Mutations in an antibody Fv designed against RsfS

The starting design was an antibody Fv, a pair of heavy chain (HC) and light chain (LC) variable domains, modelled against a surface of strands, loops and helices on the bacterial ribosomal silencing factor RsfS. Nothing was measured in a lab; all structures and outcomes were computed.

Target sequence: MTEKLKLIKELLENKKGEDIVVLDVSEFTNIADYFVIATANSSVHAKALADYLTQELKKHGIEPDHIEGLENAHWILIDYLDTIVHIFQKEWREYYDLEWLYGGARRVEV

Starting design: VH: QVQLVQSGAEVKKPGASVKVSCKAFGYISRIAYIHWVRQAPGQGLEWVGWILLFDSPLNYAQKFQGRVTMTRDTSISTAYMELSRLRSDDTAVYYCARDILERMALGIWGQGTMVTVSS VL: DIQMTQSPSSVSASVGDRVTIACRASESVRVFLNWYQQRPGKAPQLLIYAADLLESGVPSRFSGSGSGTDFTLTINSLQPEDFATYYCQQSEGLRFTFGGGTKLEIK

The two are predicted to dock like this:
């Protein structure tokens, strides 16, 4: 688990994902154990982050169960089952504010 | 391809409670906000609140605090809204609607459930 | 809560006309303003989100504009199927409020 989270964070950093946060949500929700949240500066950047992340993880035998939000890429959700990756444009990240919604969740250093 | 189907019309007496269901069909995101909106006859739309279909967080409009309870059954992809201590001015069509996440808007609506409160 | 004021409350227009509907928020909602169309006896339908983005399948004769507190919905070249009531709705902080509605009647 820690190696998967570390790899996801590193890949997002490599392509200039901003304000990357890892939350342990396992005590707050049944939908996943971890959220990885990053900001993209545009729809083109968000799509590029998602494409890069999914292609590199595929080389490690890790494929998503589901991807949502690619059309306008204001919020791309990549479901890796125990881990959900959220790539937001800033306004959408502030609007949905998952960090506040799950504000009791521990921020994980990886 | 996502559809929301609501329970049938209800007739209630003042002081009773009503529980309306909203079942989601088709693919549903792991994060799915289900909102409730009501409309009294000849009147405008009034937001009641939202619940996450697969999780605990929820939010109620201030007007309904203390009278509304929203719940869900994740095994059947169904959200519920219960309104207690009914009054005649609670007579309305009650809609459920799904927030389309990247829209920040209610893009999918149920057909509505008429609740009539009369003695 | 943020109050939404729509004007006019009703408007009569002919097929082919240009119609503009205004919506004002009691405080800034940035761009988090949506427009819905409701035909008689039907559930509302999303037209415009984030102030000016058209929902999929909505005809291009519909447009939205504004930010902050002042917003407009414009229908260019009104069609018979556009006879309906229109609502603005702010979504700031995931606590929604609707405008009072504008009933569009065809002469």
């Amino acid at each position: 688990m820690t190696e998967k989270l570390k790899l996801i964070k590193e890949l997002l950093e490599n392509k200039k994902g901003e304000d990357i946060v890892v939350l342990d949500v396992s005590e707050f929700t049944n939908i996943a154990d971890y959220f990885v949240i990053a900001t993209a500066n545009s729809s083109v950047h968000a799509k590029a982050l998602a494409d890069y992340l999914t292609q590199e993880l595929k080389k490690h035998g890790i494929e998503p169960d589901h991807i949502e939000g690619l059309e306008n890429a204001h919020w791309i959700l990549i479901d890796y089952l125990d881990t959900i990756v959220h790539i937001f444009q800033k306004e959408w990240r502030e609007y949905y504010d998952l960090e506040w919604l799950y504000g009791g969740a521990r921020r994980v250093e990886v | 391809q996502v559809q929301l189907v609501q329970s049938g019309a209800e007739v209630k007496k003042p002081g009773a409670s009503v529980k309306v269901s909203c079942k989601a069909f088709g693919y549903i995101s792991r994060i799915a906000y289900i909102h409730w909106v009501r409309q009294a006859p000849g009147q405008g739309l009034e937001w009641v609140g939202w619940i996450l279909l697969f999780d605990s967080p929820l939010n109620y409009a201030q007007k309904f605090q203390g009278r509304v309870t929203m719940t869900r059954d994740t095994s059947i992809s169904t959200a519920y809204m219960e309104l207690s201590r009914l009054r005649s001015d609670d007579t309305a069509v009650y809609y459920c609607a799904r927030d389309i996440l990247e829209r920040m808007a209610l893009g999918i609506w149920g057909q509505g459930t008429m609740v009539t409160v009369s003695s | 809560d943020i109050q939404m004021t729509q004007s006019p409350s009703s408007v009569s227009a002919s097929v082919g006309d240009r119609v503009t509907i205004a919506c004002r928020a009691s405080e800034s909602v940035r761009v988090f303003l949506n427009w819905y169309q409701q035909r008689p006896g039907k559930a509302p339908q999303l037209l415009i989100y984030a102030a000016d983005l058209l929902e999929s399948g909505v005809p291009s004769r519909f447009s939205g504009s504004g930010s902050g507190t002042d917003f407009t919905l414009t229908i260019n070249s009104l069609q018979p199927e556009d006879f309906a009531t229109y609502y603005c709705q702010q979504s700031e902080g995931l606590r929604f409020t609707f405008g009072g509605g504008t009933k569009l009647e065809i002469k």

Numbering ran sequentially along each chain, not by an antibody scheme. Residues marked HC or LC belonged to the binder, and unmarked ones to the target.

CDR-H3 sat in the middle of the site, with HC L101 and HC M104 among the target's aromatic W75, W92, Y95 and Y96, and HC E102 and HC R103 against the loop from G69 to H74. CDR-H1 reached the strand residues H66, E68 and D79, while CDR-H2 met target T29, L101 and Y102. The light chain mainly covered the helix carrying E91, E94 and Y95. Each round was built on and compared with the best design so far, called the reference.

In round 1, HC E102D with LC S91N was predicted to make a better binder than the start. The shorter aspartate kept the glutamate's hydrogen bonds to the A73 and H74 backbone and added bonds to N72 and the W75 backbone, though a main-chain bond to W92 was lost. LC N91 still lay against Y95, without the serine's backbone hydrogen bond in this model. Elsewhere, HC I31 gained L77 and HC Y27 let go of E68. A short carboxylate may have fitted the loop more closely, but neither mutation was tested alone. Both were carried forward.

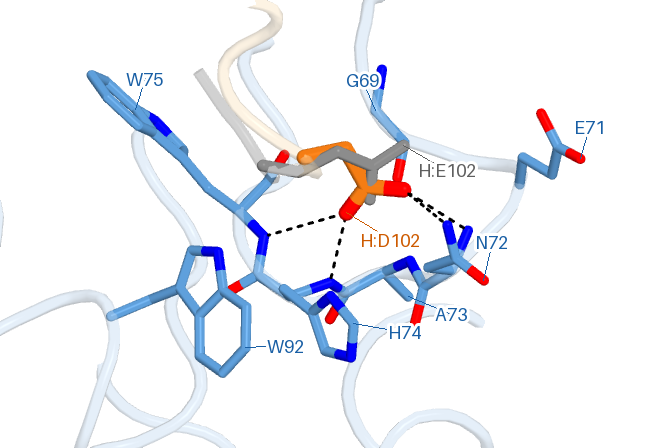
HC E102D beside target G69, N72, A73, H74 and W75, with the old side chain gray, the new one orange and target residues blue. The close-ups each come from a single predicted structure, whose polar contacts are dashed; the discussion ignores those that don't recur across predictions.

In round 2, HC R103E was about neutral for predicted binding. Reversing the charge removed the salt bridge to E71 and left the glutamate only grazing N72 and W92. The neighbouring HC D102 gained a main-chain hydrogen bond to W92, which may have offset the loss. The reference stayed as it was.

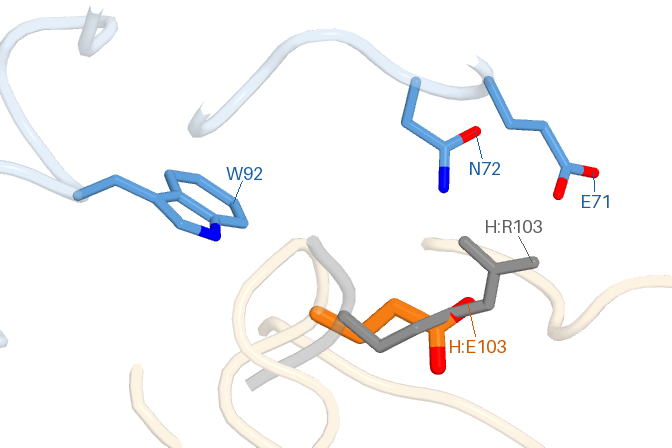
HC R103E with target E71, N72 and W92.

In round 3, the binder bearing HC M104G outperformed the reference in the prediction. Methionine had rested against W92, Y95 and Y96, which glycine hardly reached. LC Y49 gained packing against N72, while HC D102 lost its bond to the W75 backbone. These contacts did not readily explain the gain, though glycine may have relieved crowding or let CDR-H3 bend more comfortably. The mutation was kept.

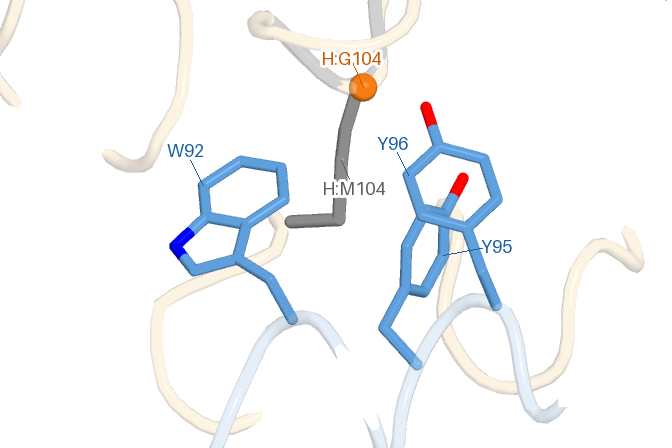
HC M104G with target W92, Y95 and Y96.

In round 4, with HC I31Y, the predicted strength of binding shrank sharply. The CDR-H1 isoleucine had touched W75 and L77, and tyrosine also reached target I31, F35 and L98. However, the salt bridge from HC R98 to E68 and the hydrogen bond from HC D99 to Y96 disappeared. The large ring probably gained its local contacts by displacing the nearby CDR-H3, and isoleucine was retained.

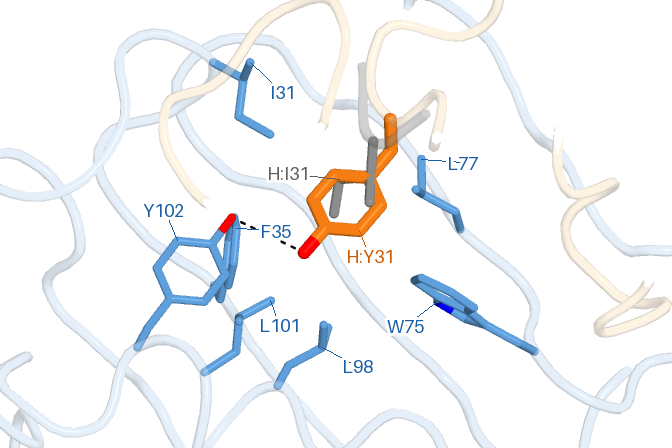
HC I31Y among target I31, F35, W75, L77 and L98.

In round 5, the LC G93M variant was expected to bind about as tightly as the reference. Glycine in CDR-L3 had only skimmed Y95, and methionine did no more than skim E94, Y95 and D97. The added side chain apparently found nowhere to bury itself, and it was not kept.

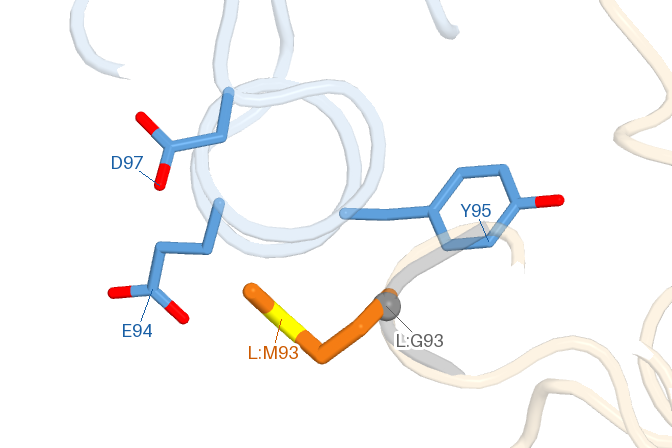
LC G93M near target E94, Y95 and D97.

In round 6, HC F54V with HC D102Q was predicted to make a far poorer binder. HC F54 had made only marginal contact with target I31, whereas HC D102 had been hydrogen-bonded along N72, A73 and H74. The variant could not be placed reliably, so its contacts were unknown. Exchanging the compact carboxylate for a longer, neutral amide seemed the likelier cause, but the two effects were not separated. Both mutations were dropped.

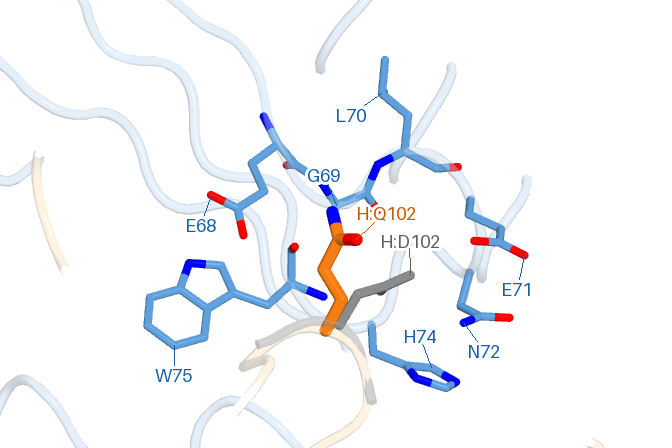
HC D102Q, with the variant laid onto the earlier design's pose, beside target G69, N72, H74 and W75.

In round 7, HC R103Y was a large loss for predicted binding. Arginine had paired with E71, and the tyrosine variant had no dependable position on the target. Loss of the salt bridge was not a sufficient explanation, since glutamate had been tolerated in an earlier reference. A rigid ring may have fitted poorly here. Arginine stayed.

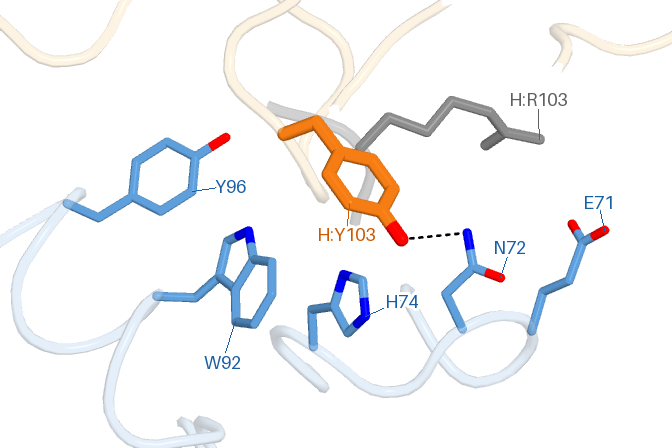
HC R103Y with target E71, N72, H74, W92 and Y96.

In round 8, the binder bearing LC L94V fell far below the reference in the prediction. Leucine had packed against Y95 and Y96, but valine kept no consistent contact with the target. Valine is also hydrophobic but is shorter, so reach seemed to matter at these rings. The mutation was discarded.

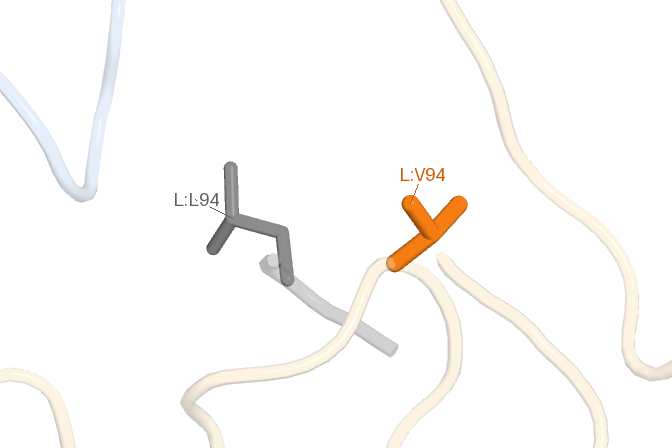
LC L94V, with the old binder laid onto the new pose and no target residue close enough to be drawn.

In round 9, with HC G104L and LC L94N, modelled binding weakened. HC L104 restored packing against W92, Y95 and Y96, and HC D102 regained its bond to the W75 backbone. Meanwhile LC N94 lost the leucine's hold on the tyrosines, LC N91 lost a hydrogen bond to Y95, and HC W50 left target L101. Either mutation could have contributed, given the earlier results at these positions, and neither was kept.

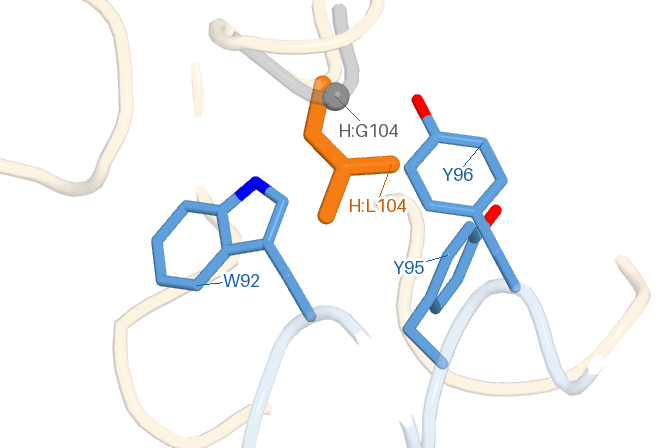
HC G104L with target W92, Y95 and Y96.

In round 10, HC L101G, taken alone, was expected to bind less tightly than the reference. Glycine preserved the main-chain hydrogen bond to Y96 but gave up the leucine's packing against W75 and Y96. New contact between HC D99 and Y96 apparently did not compensate, suggesting that covering these aromatic rings mattered in itself. Leucine remained.

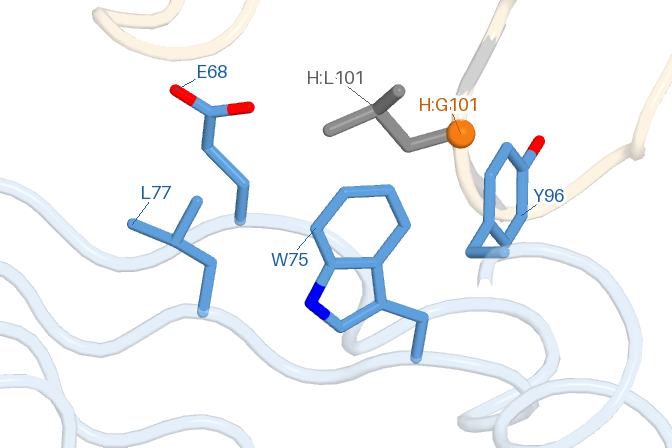
HC L101G with target E68, W75, L77 and Y96.

In round 11, LC F96W was predicted to leave the design a poorer binder. Phenylalanine had scarcely touched Y95, and tryptophan formed a hydrogen bond to it. At the same time LC L94 came away from both Y95 and Y96. The larger ring seemed to have traded valuable neighbouring packing for a polar contact, and it was set aside.

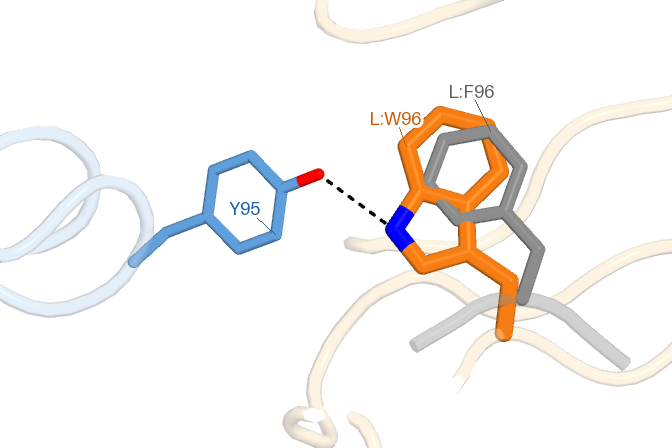
LC F96W beside target Y95.

In round 12, HC W50L was a loss for computed binding. The CDR-H2 tryptophan had leaned on target L101, while leucine made no lasting contact. HC L101 gained packing against E68 and HC G104 a backbone hydrogen bond to Y96, without rescuing the variant. The bulky indole may have supported the surrounding loops as well as touching the target, and it was retained.

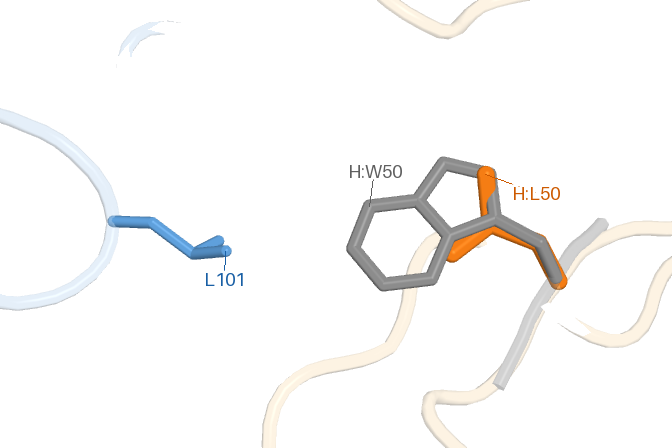
HC W50L beside target L101.

In round 13, the binder bearing HC R103T greatly underperformed the reference in the prediction. The arginine that paired with E71 was gone, and no trustworthy pose emerged. Threonine branches close to the backbone and may have disturbed the shape of CDR-H3, although there were no contacts to confirm this. The reference was unchanged.

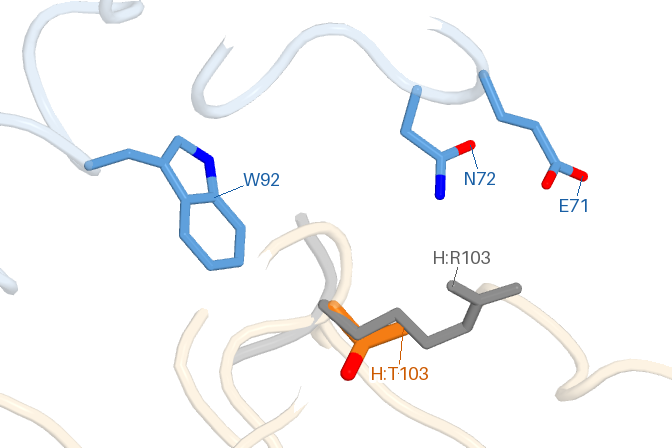
HC R103T with target E71, N72 and W92.

In round 14, with HC D102S and LC R30K, the expected strength of binding declined. Lysine maintained the arginine's salt bridge to E94. Serine still hydrogen-bonded to N72 and H74, but lost the aspartate's packing on G69 and N72 and its grip along the loop backbone. LC Y49 also lost packing against N72, despite new heavy chain contacts with F35, E68 and Y96. The contacts pointed toward the serine without isolating it, and both mutations were dropped.

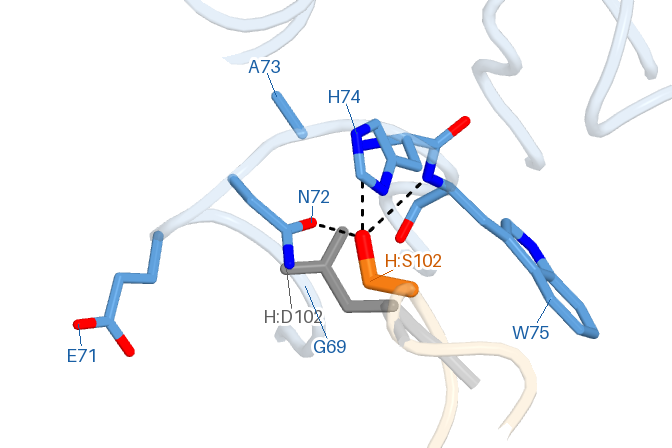
HC D102S beside target G69, N72, A73, H74 and W75.

In round 15, the prediction suggested that HC P57V might well bind as tightly as the reference. Valine kept the proline's contact with target L101 and added Y102, while HC D55 stopped packing against Y102. This looked like an even exchange within CDR-H2, and proline stayed.

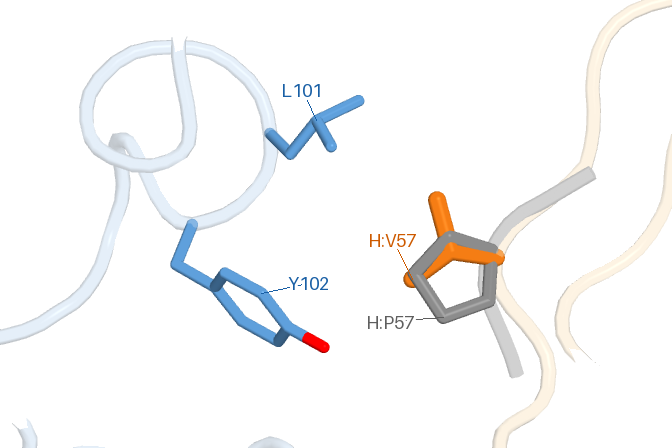
HC P57V with target L101 and Y102.

In round 16, HC L52I with LC R30S was predicted to leave binding essentially unchanged. Isoleucine, like leucine, only brushed target L101 and Y102. Serine gave up the salt bridge to E94, while HC R30 gained contact with I84. The E94 bridge therefore seemed dispensable, unless the other changes masked its loss. Neither mutation was adopted.

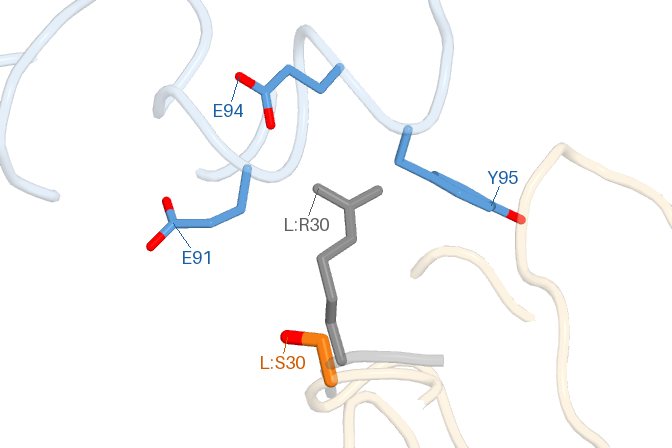
LC R30S near target E91, E94 and Y95.

In round 17, HC R103Q was a loss for modelled binding. Glutamine lacked the E71 salt bridge and merely grazed W92, although HC D99 gained packing against Y96 and HC D102 a bond to the W75 backbone. It cost less than tyrosine or threonine, consistent with a preference for long, flexible side chains. The contacts did not explain why glutamate had been neutral, though that test was made with HC M104 still present. Arginine was kept.

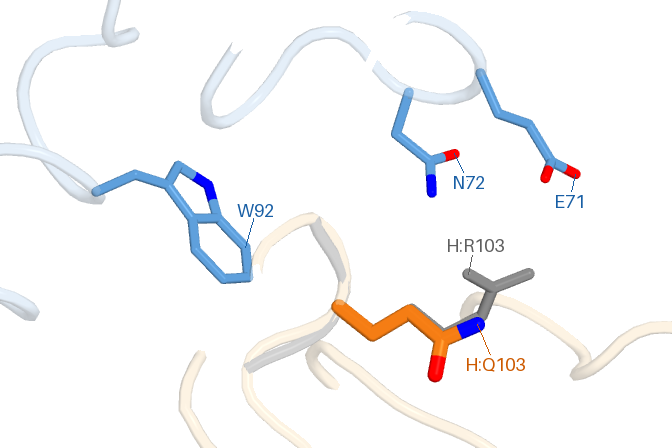
HC R103Q with target E71, N72 and W92.

In round 18, the binder bearing HC D99L was computed to outperform the reference. Aspartate had hydrogen-bonded to Y96, and leucine packed against it instead. A nonpolar side chain probably suited this aromatic patch better than a charge that had to shed water. HC W50 lost its contact with target L101, suggesting that this contact alone had not explained round 12. The mutation was carried forward.

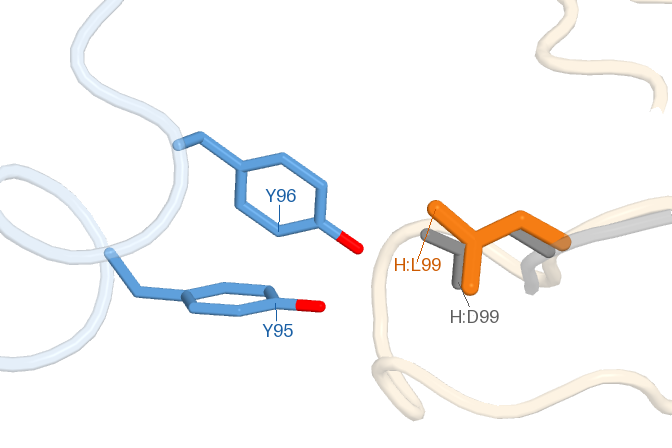
HC D99L with target Y95 and Y96.

The best design overall combined HC D99L, HC E102D, HC M104G and LC S91N. It ranked far above the start, and its interface was predicted with confidence.

Final design: VH: QVQLVQSGAEVKKPGASVKVSCKAFGYISRIAYIHWVRQAPGQGLEWVGWILLFDSPLNYAQKFQGRVTMTRDTSISTAYMELSRLRSDDTAVYYCARLILDRGALGIWGQGTMVTVSS VL: DIQMTQSPSSVSASVGDRVTIACRASESVRVFLNWYQQRPGKAPQLLIYAADLLESGVPSRFSGSGSGTDFTLTINSLQPEDFATYYCQQNEGLRFTFGGGTKLEIK

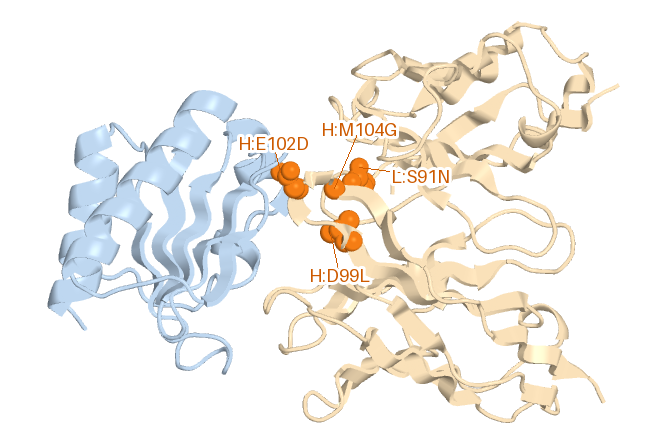
The whole final complex, with the target pale blue, the binder pale orange and the side chains that differ from the start as orange spheres.

The predictions favored a binder that covered the aromatic patch of W75, Y95 and Y96 with leucines at HC 99, HC 101 and LC 94. Against the loop from G69 to H74 they favored a short carboxylate at HC 102, though that position was only ever changed alongside another. Arginine at HC 103, facing E71, was never bettered, and glycine was preferred at HC 104. Isoleucine at HC 31, tryptophan at HC 50 and phenylalanine at LC 96 each beat the alternative tried. Around this core, the final model placed LC N91 on Y95, HC R30 on D79, HC R98 on E68 and HC D55 on T29 and Y102, polar contacts whose separate worth was untested.

The predictions disfavored larger rings at HC 31 and LC 96, shorter side chains at HC 101 and LC 94, and tyrosine, threonine or, less severely, glutamine at HC 103. They tolerated the changes tried at HC 52, HC 57, LC 30 and LC 93. Overall they favored side chains of the size and chemistry to fit the aromatic patch and its adjoining loop, without displacing the contacts of their neighbours.